# Improving a small helical binder against a glycine-rich domain-containing protein-like target

The surface this binder covers is mostly one face of a target helix. Basic side chains stand beside greasy ones, and a few polar groups sit further along. A good partner therefore has to offer acids, hydrophobic side chains and hydrogen-bonding groups, each in the right place. The target is the glycine-rich domain-containing protein-like protein from Candidatus Synechococcus spongiarum, and the sequence used here may be only one of its domains. The binder is a minibinder of 64 residues.

Nothing here was measured in a lab: the structures are models, and each mutation's effect was judged from a structure predictor's own score for the interface.

Target sequence: MAERRLWILSELDLEPIIVKAMDTEEGHGWALDFACRVSREYRRFLILCLENPDDPVVPSSLVDDFWHLHILDTQKYAEDCDRCFGEMLHHFPYFGMRGDDDAANLRKAWLKTLSLYQSTFGEAAPAKLWPHSNRCPNCGRRCNSVHGQGSESLFDERRPGLVDLQLDPVGTDIALVTAK
Starting binder sequence: MSEEEKARRLAEAEAELRELIREFPDLSLDAMEDAFQEYYPEFSEPYGDDFARIFLEVRREAAQ

Predicted complex (target, then binder):
Amino acid sequence: MAERRLWILSELDLEPIIVKAMDTEEGHGWALDFACRVSREYRRFLILCLENPDDPVVPSSLVDDFWHLHILDTQKYAEDCDRCFGEMLHHFPYFGMRGDDDAANLRKAWLKTLSLYQSTFGEAAPAKLWPHSNRCPNCGRRCNSVHGQGSESLFDERRPGLVDLQLDPVGTDIALVTAK
Amino acid sequence: MSEEEKARRLAEAEAELRELIREFPDLSLDAMEDAFQEYYPEFSEPYGDDFARIFLEVRREAAQ
């Protein structure tokens, strides 16, 4: 645990991800100083995941934007996850999209994450880098597969469908062809 | 929406809010309010200050 925490803080190479986050075409166009600040909070997010495997740790929208770029380098991400955790840190992109209960679970998970941050690092999460964002209803976390199906879990692994949005499927090939 | 349905939603939101405030005593008013705004747009009017009032009530109760 302490050895993996140190590796996340000092050995995990995030420079390729910072370079990508600065890219205006396929990244976020972030200035270097800002990308570095977000990468520091991303390391803290990883530490929260490492030390709280049974908690639904939710990144801020900015940390999540950085995390997406790490995930996109799938070979590096798999190697880094193995070094950090001994397993893949899965991103569940549908949190908050599965009805009212899911939205309540997201709020609890967010508050729990802020509480864990304060207790772990001795300071509140910096609001500028940990905004509560309407942009991040899809923030993932490591799945608690031991409890994943019970009512006591803040997450289940069910993916949303159109019924969760009170919508019907549209846009079949037949529907598109017969529109004339 | 009926006034009765609004009142029910507000009561449910308030009950959840009080429970979350008790569960996370280390979090600030701003952090709690930001997290909860999505779930109770009915608090925006005429109950705009109800969140702060409820927060302080629960914190006073916890302090005994």

In the starting model, the binder's first helix places Glu16 in a salt bridge with target Arg107, and Leu20 against target Arg107, Lys108 and Leu111. The loop that follows brings Phe24 to target Leu111 and Lys112, Asp26 to target Ser115 and Gln118, and Leu27 to target Leu111, Leu114 and Ser115. From the second helix, Met32 and Ala35 meet target Leu111, while Ala35, Phe36 and Tyr39 lie against target Arg107. Tyr39 also touches target Ala103. This is the first working design. Each round changes one binder residue and compares the result with the working design of that moment.

Round 1. The mutation is Asp26→Thr, in the binder's loop. Asp26 hydrogen-bonds to target Ser115 and lies against it, and its backbone makes a second hydrogen bond, to target Gln118. With threonine the design ranks worse, so aspartate stays. The variant's placement is too uncertain for its new contacts to be read. Threonine is polar but carries no negative charge, and that loss may be what hurts.

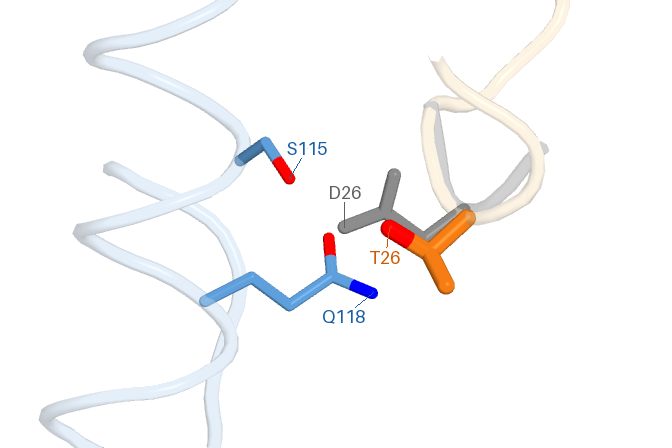
Close-up of Asp26→Thr, with the old side chain in gray, the new one in orange and target residues Ser115 and Gln118 in blue. In every panel, a dashed line is a polar contact in that particular model; a bond that most other predictions lack is treated as absent in the text.

Round 2. Glu16→Lys reverses the charge at a position on the binder's first helix. The glutamate forms a salt bridge with target Arg107. Predicted affinity falls a long way, and the working design is unchanged. The model gives no trustworthy position for the lysine variant. The likely reason is simple: lysine and arginine are both positive, so an attraction becomes a repulsion.

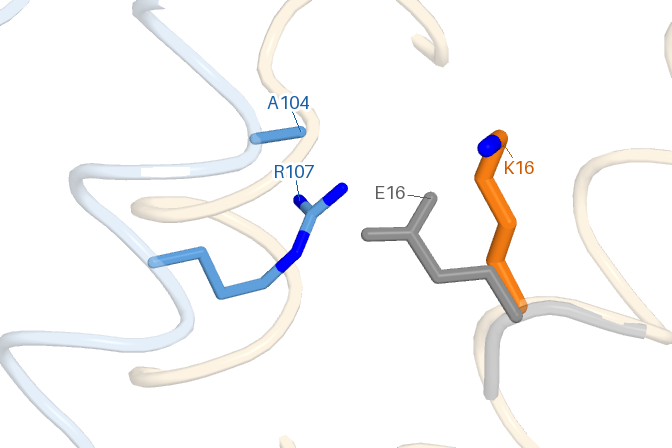
Close-up of Glu16→Lys, the variant laid onto the earlier design's pose, with target residues Ala104 and Arg107.

Round 3. Next comes Phe24→Arg, in the loop after the first helix. Phe24 rests on target Leu111 and on the side chain of target Lys112. The mutant ranks far worse, and phenylalanine is kept. No dependable pose emerges, so its contacts remain unknown. Arginine gives up the hydrophobic ring that met Leu111 and brings a positive charge towards a lysine, which probably suits this spot poorly.

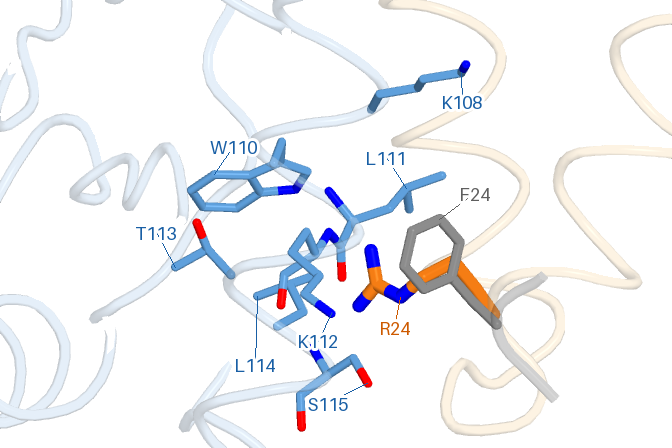
Close-up of Phe24→Arg, the variant laid onto the earlier design's pose, with target residues Lys108, Trp110, Leu111, Lys112, Thr113, Leu114 and Ser115.

Round 4. Asp26 is mutated again, this time Asp26→His. The starting contacts are those of round 1: a hydrogen bond and packing to target Ser115, plus the backbone hydrogen bond to target Gln118. Histidine ranks worse than the working design, which therefore keeps its aspartate. Once more the pose is too unsure to show what the new side chain does. Histidine can hydrogen-bond, but like threonine it lacks aspartate's negative charge, so the acid itself may matter here.

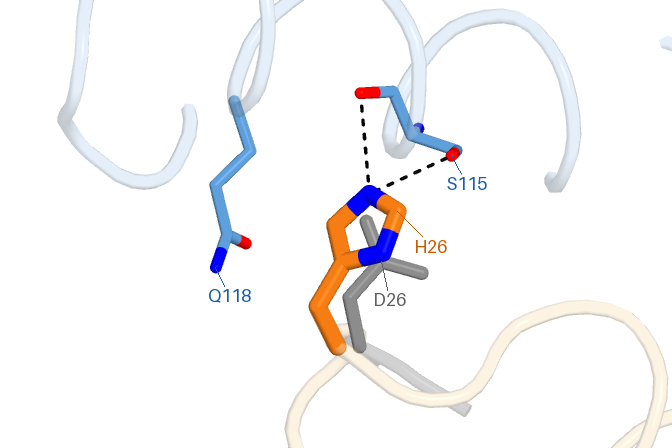
Close-up of Asp26→His, with target residues Ser115 and Gln118.

Round 5. Phe24→Leu exchanges one hydrophobic side chain for another. The phenylalanine it replaces covers target Leu111 and Lys112. A large drop in predicted affinity follows, and the mutation is not carried forward. The model does not commit to a position for the leucine variant. Leucine is greasy but smaller and not aromatic, which suggests that hydrophobic character alone does not fill this site.

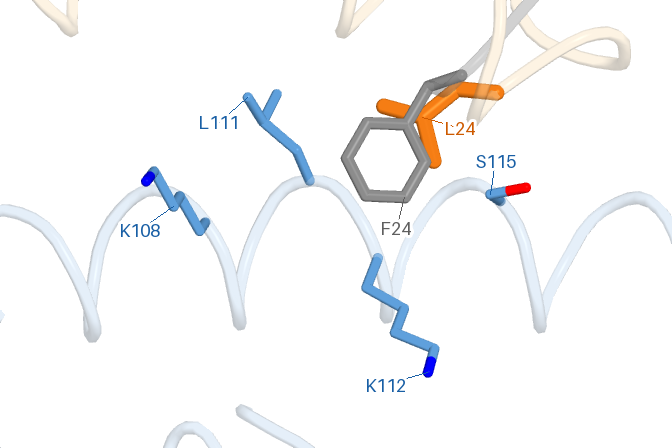
Close-up of Phe24→Leu, with target residues Lys108, Leu111, Lys112 and Ser115.

Round 6. Tyr39→Phe removes a single hydroxyl group from the binder's second helix. Tyr39 lies against target Ala103 and Arg107, with no hydrogen bond from its hydroxyl seen in the model. Predicted affinity rises sharply, and the Phe39 design becomes the working design. Phe39 keeps Arg107, leaves Ala103, and now reaches target Trp110, Leu111 and His132.

The rest of the interface shifts as well. Glu16 now also packs against target Arg107, and the backbone of Glu38 hydrogen-bonds to target Asn134. In exchange, Leu20 loses its contact with Arg107, Asp26 its packing on Ser115, and Ala35 most of its contact with Leu111. A plausible reading is that the ring, freed of its polar group, sits more easily among hydrophobic and aromatic neighbors.

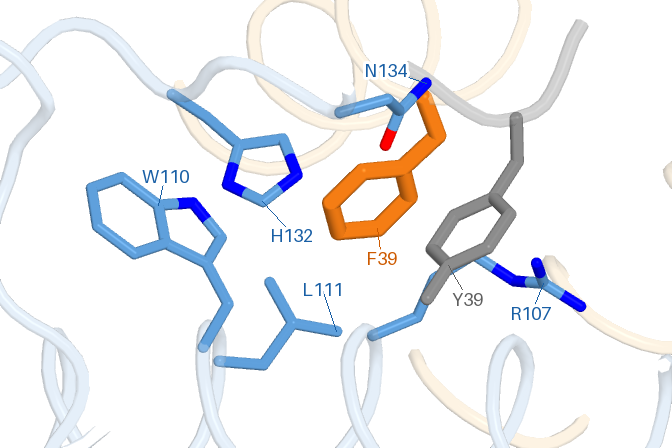
Close-up of Tyr39→Phe, the old binder laid onto the new pose, with target residues Arg107, Trp110, Leu111, His132 and Asn134.

Round 7. Leu20→Lys places a charge on the binder's first helix. In the new working design, Leu20 packs against target Lys108 and Leu111. The lysine version ranks far worse, and leucine remains. Its pose cannot be relied on, so there are no new contacts to describe. Lysine would bring a positive charge close to Lys108 and give up a hydrophobic partner for Leu111, either of which could explain the loss.

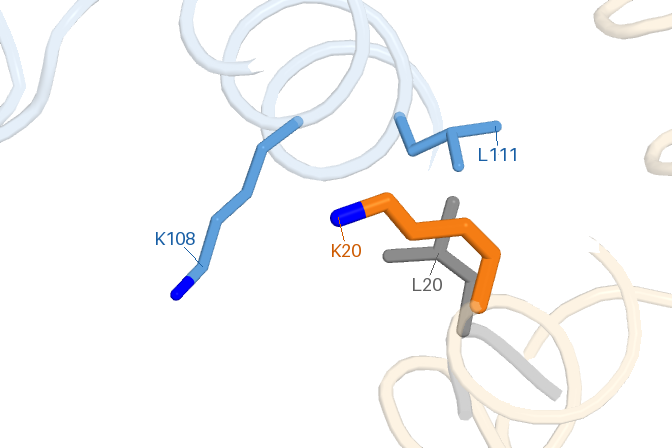
Close-up of Leu20→Lys, with target residues Lys108 and Leu111.

Round 8. Tyr40→Phe makes the same chemical change as round 6, one residue further along, in the loop that ends the second helix. Tyr40 both hydrogen-bonds to target Arg107 and packs against it. Here predicted affinity falls, and tyrosine is retained. Phe40 still packs on Arg107, but the hydrogen bond is gone. That missing bond is the likely cause, since it is the one contact that changes at this position.

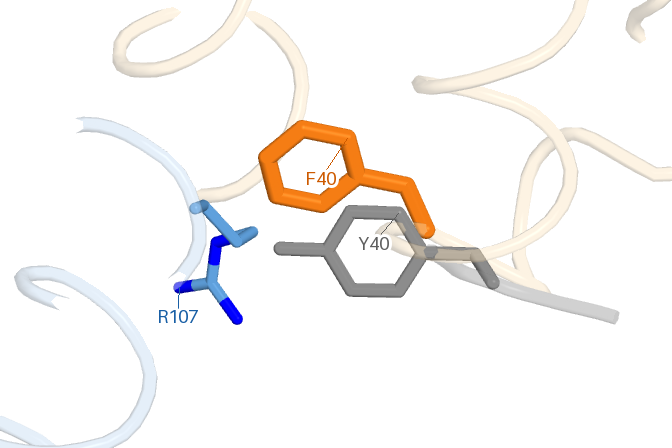
Close-up of Tyr40→Phe, with target residue Arg107.

Round 9. Ala35→Tyr swaps a very small side chain on the second helix for a large aromatic one. In the working design Ala35 makes only slight contact with target Leu111. The tyrosine mutant ranks far worse, so alanine stays. The model finds no settled arrangement for it. There may simply be too little room for a bulky ring at this position.

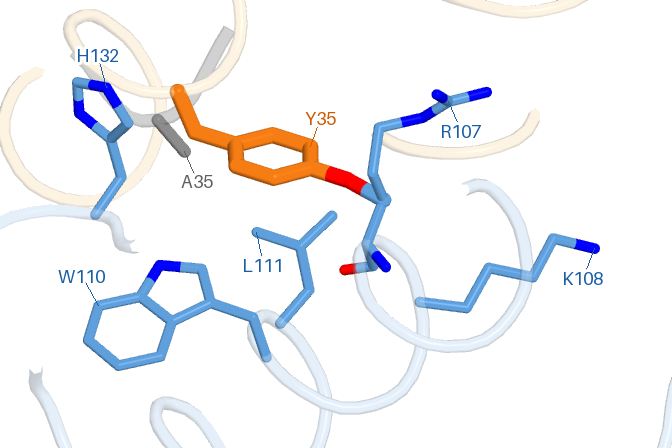
Close-up of Ala35→Tyr, with target residues Arg107, Lys108, Trp110, Leu111 and His132.

Round 10. Glu16→Lys returns, now tested alongside Phe39. In this working design Glu16 both packs against target Arg107 and forms a salt bridge with it. As in round 2, the predicted loss is large, and glutamate is kept. The variant again has no reliable pose. The same inference holds: a positive side chain is a poor match for Arg107, and the improved neighborhood does not rescue it.

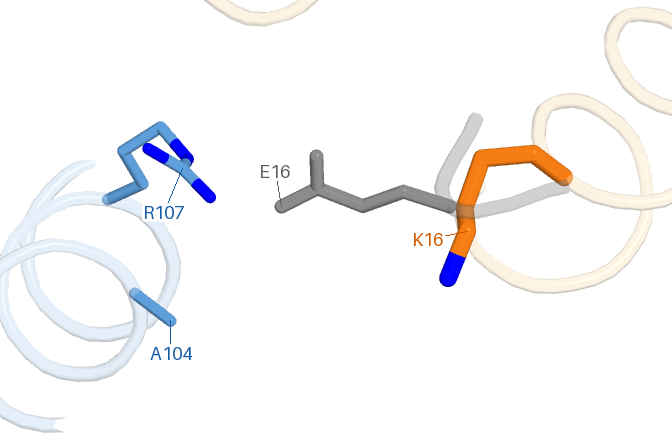
Close-up of Glu16→Lys in the working design with Phe39, with target residues Ala104 and Arg107.

Round 11. Gln37→Arg falls on the second helix, at a residue with no lasting contact with the target. The mutant ranks better, and Arg37 joins Phe39 in the working design. Arg37 makes no steady contact with the target either. The modelled contacts therefore do not explain the gain, and its cause is left open.

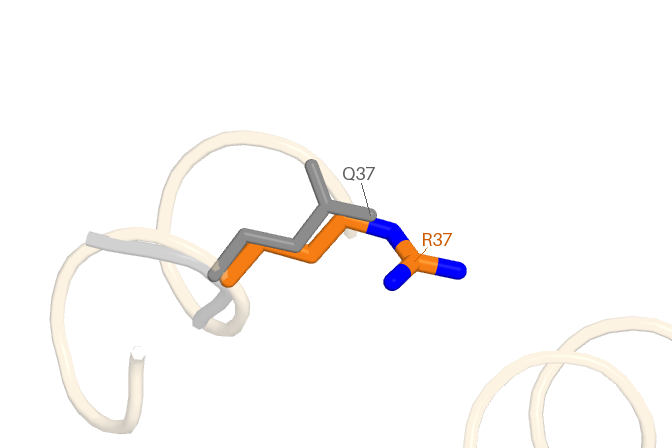
Close-up of Gln37→Arg, where no target residue is close enough to be drawn.

Round 12. Asp26→Leu replaces the loop's acid with a hydrophobic side chain. Asp26 still has its hydrogen bond to target Ser115 and its backbone hydrogen bond to target Gln118. Predicted affinity falls steeply, and aspartate holds its place. This time the contacts can be read: the backbone bond to Gln118 survives, while the bond to Ser115 disappears. Leucine's side chain cannot hydrogen-bond, so the loss of the Ser115 contact probably accounts for at least part of the drop.

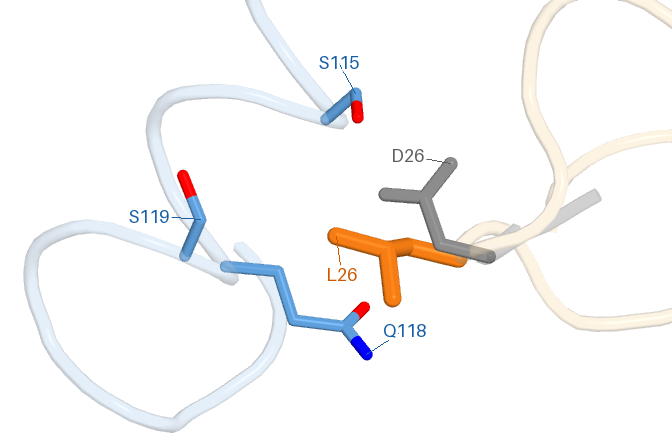
Close-up of Asp26→Leu, with target residues Ser115, Gln118 and Ser119.

Round 13. Glu16→Asn tries a neutral, polar side chain where glutamate makes its salt bridge with target Arg107. It ranks far worse than the working design and is dropped. No confident placement is available for the asparagine. Asparagine is shorter and has no charge, so it cannot form a salt bridge. Removing the negative charge, even without reversing it, seems costly.

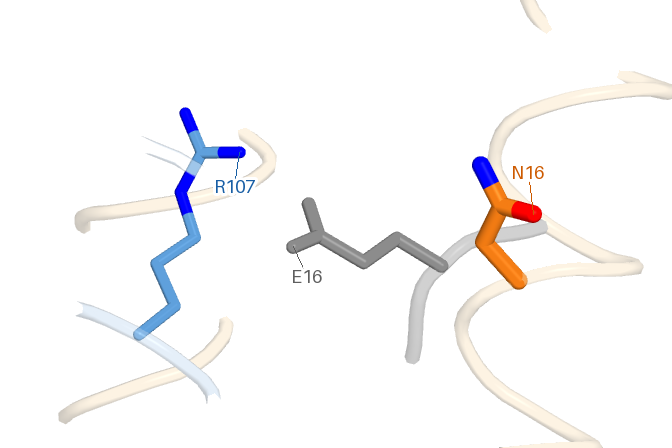
Close-up of Glu16→Asn, with target residue Arg107.

Round 14. Leu27→His changes a hydrophobic loop residue that packs against target Leu111, Leu114 and Ser115. The histidine design ranks worse, and leucine is kept. Yet His27 gains hydrogen bonds to Ser115 and to the backbone of Leu111, and still packs on Leu111 and Leu114. Elsewhere, the backbone of Asp26 loses its hydrogen bond to target Gln118. Perhaps a polar ring is a weaker match for the two leucines, and the extra bonds do not make up for it.

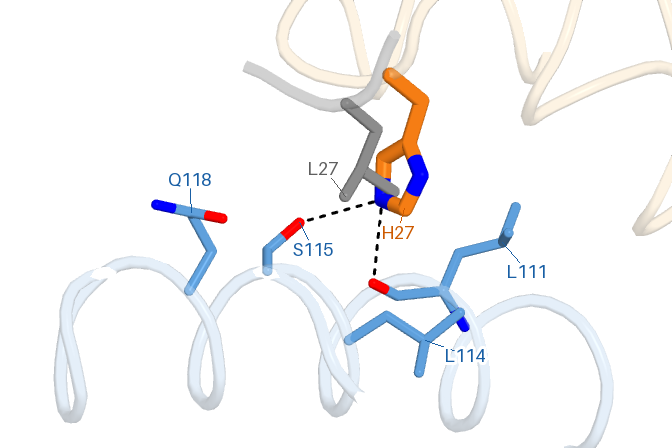
Close-up of Leu27→His, with target residues Leu111, Leu114, Ser115 and Gln118.

Round 15. Phe24→Met offers a long, flexible hydrophobic side chain in place of the ring that rests on target Leu111 and Lys112. Predicted affinity falls heavily, and phenylalanine remains. The pose is again too uncertain to interpret. Methionine is hydrophobic but not aromatic, as leucine was, so the flat ring itself may be what this site rewards.

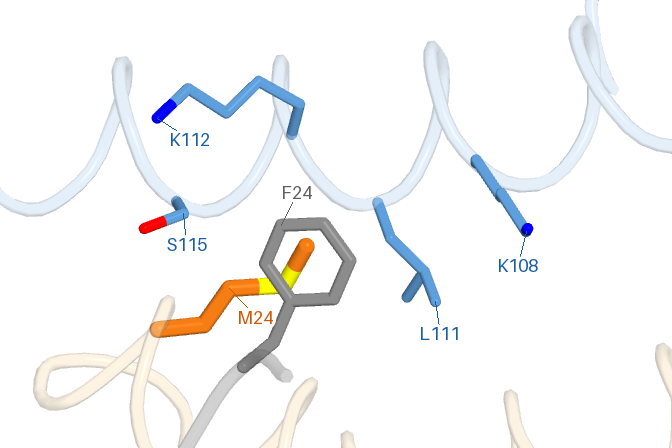
Close-up of Phe24→Met, with target residues Lys108, Leu111, Lys112 and Ser115.

The overall best is the working design that carries Tyr39→Phe/Gln37→Arg. It ranks far better than the starting binder, and its interface is predicted with confidence.

Final binder sequence: MSEEEKARRLAEAEAELRELIREFPDLSLDAMEDAFREFYPEFSEPYGDDFARIFLEVRREAAQ

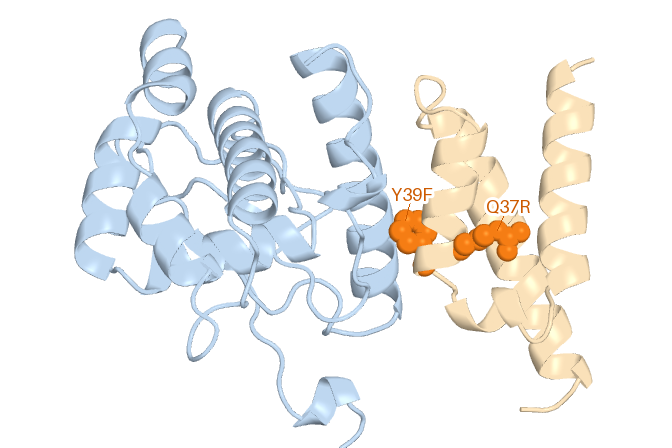
The whole final complex, with the target in pale blue, the binder in pale orange, and the side chains that differ from the start, Phe39 and Arg37, as orange spheres.

What does this target want from a binder? The predictions favor negative charge opposite its basic residues. Glu16 pairs with target Arg107, and neither lysine nor asparagine replaces it. Glu23 forms a salt bridge with target Lys108 in the final model, though no mutation tested it. At position 26 an acid that reaches target Ser115 is preferred over threonine, histidine and leucine.

Around target Leu111, the predictions favor hydrophobic side chains of particular shapes: leucine at 20 and 27, and an aromatic ring at 24, where leucine and methionine both fail to stand in for phenylalanine. Position 35 is best left small, judging by the one large residue tried there.

The neighboring tyrosines teach the subtlest lesson. At 39, among target Trp110, Leu111 and His132, the plain ring of phenylalanine is favored; at 40, the hydroxyl that bonds to target Arg107 is worth keeping. Arg37 also helps in the predictions, for reasons the contacts do not show. What to avoid is clearer: positive charge facing Arg107 or Lys108, and polar swaps at the hydrophobic positions, even when they bring new hydrogen bonds.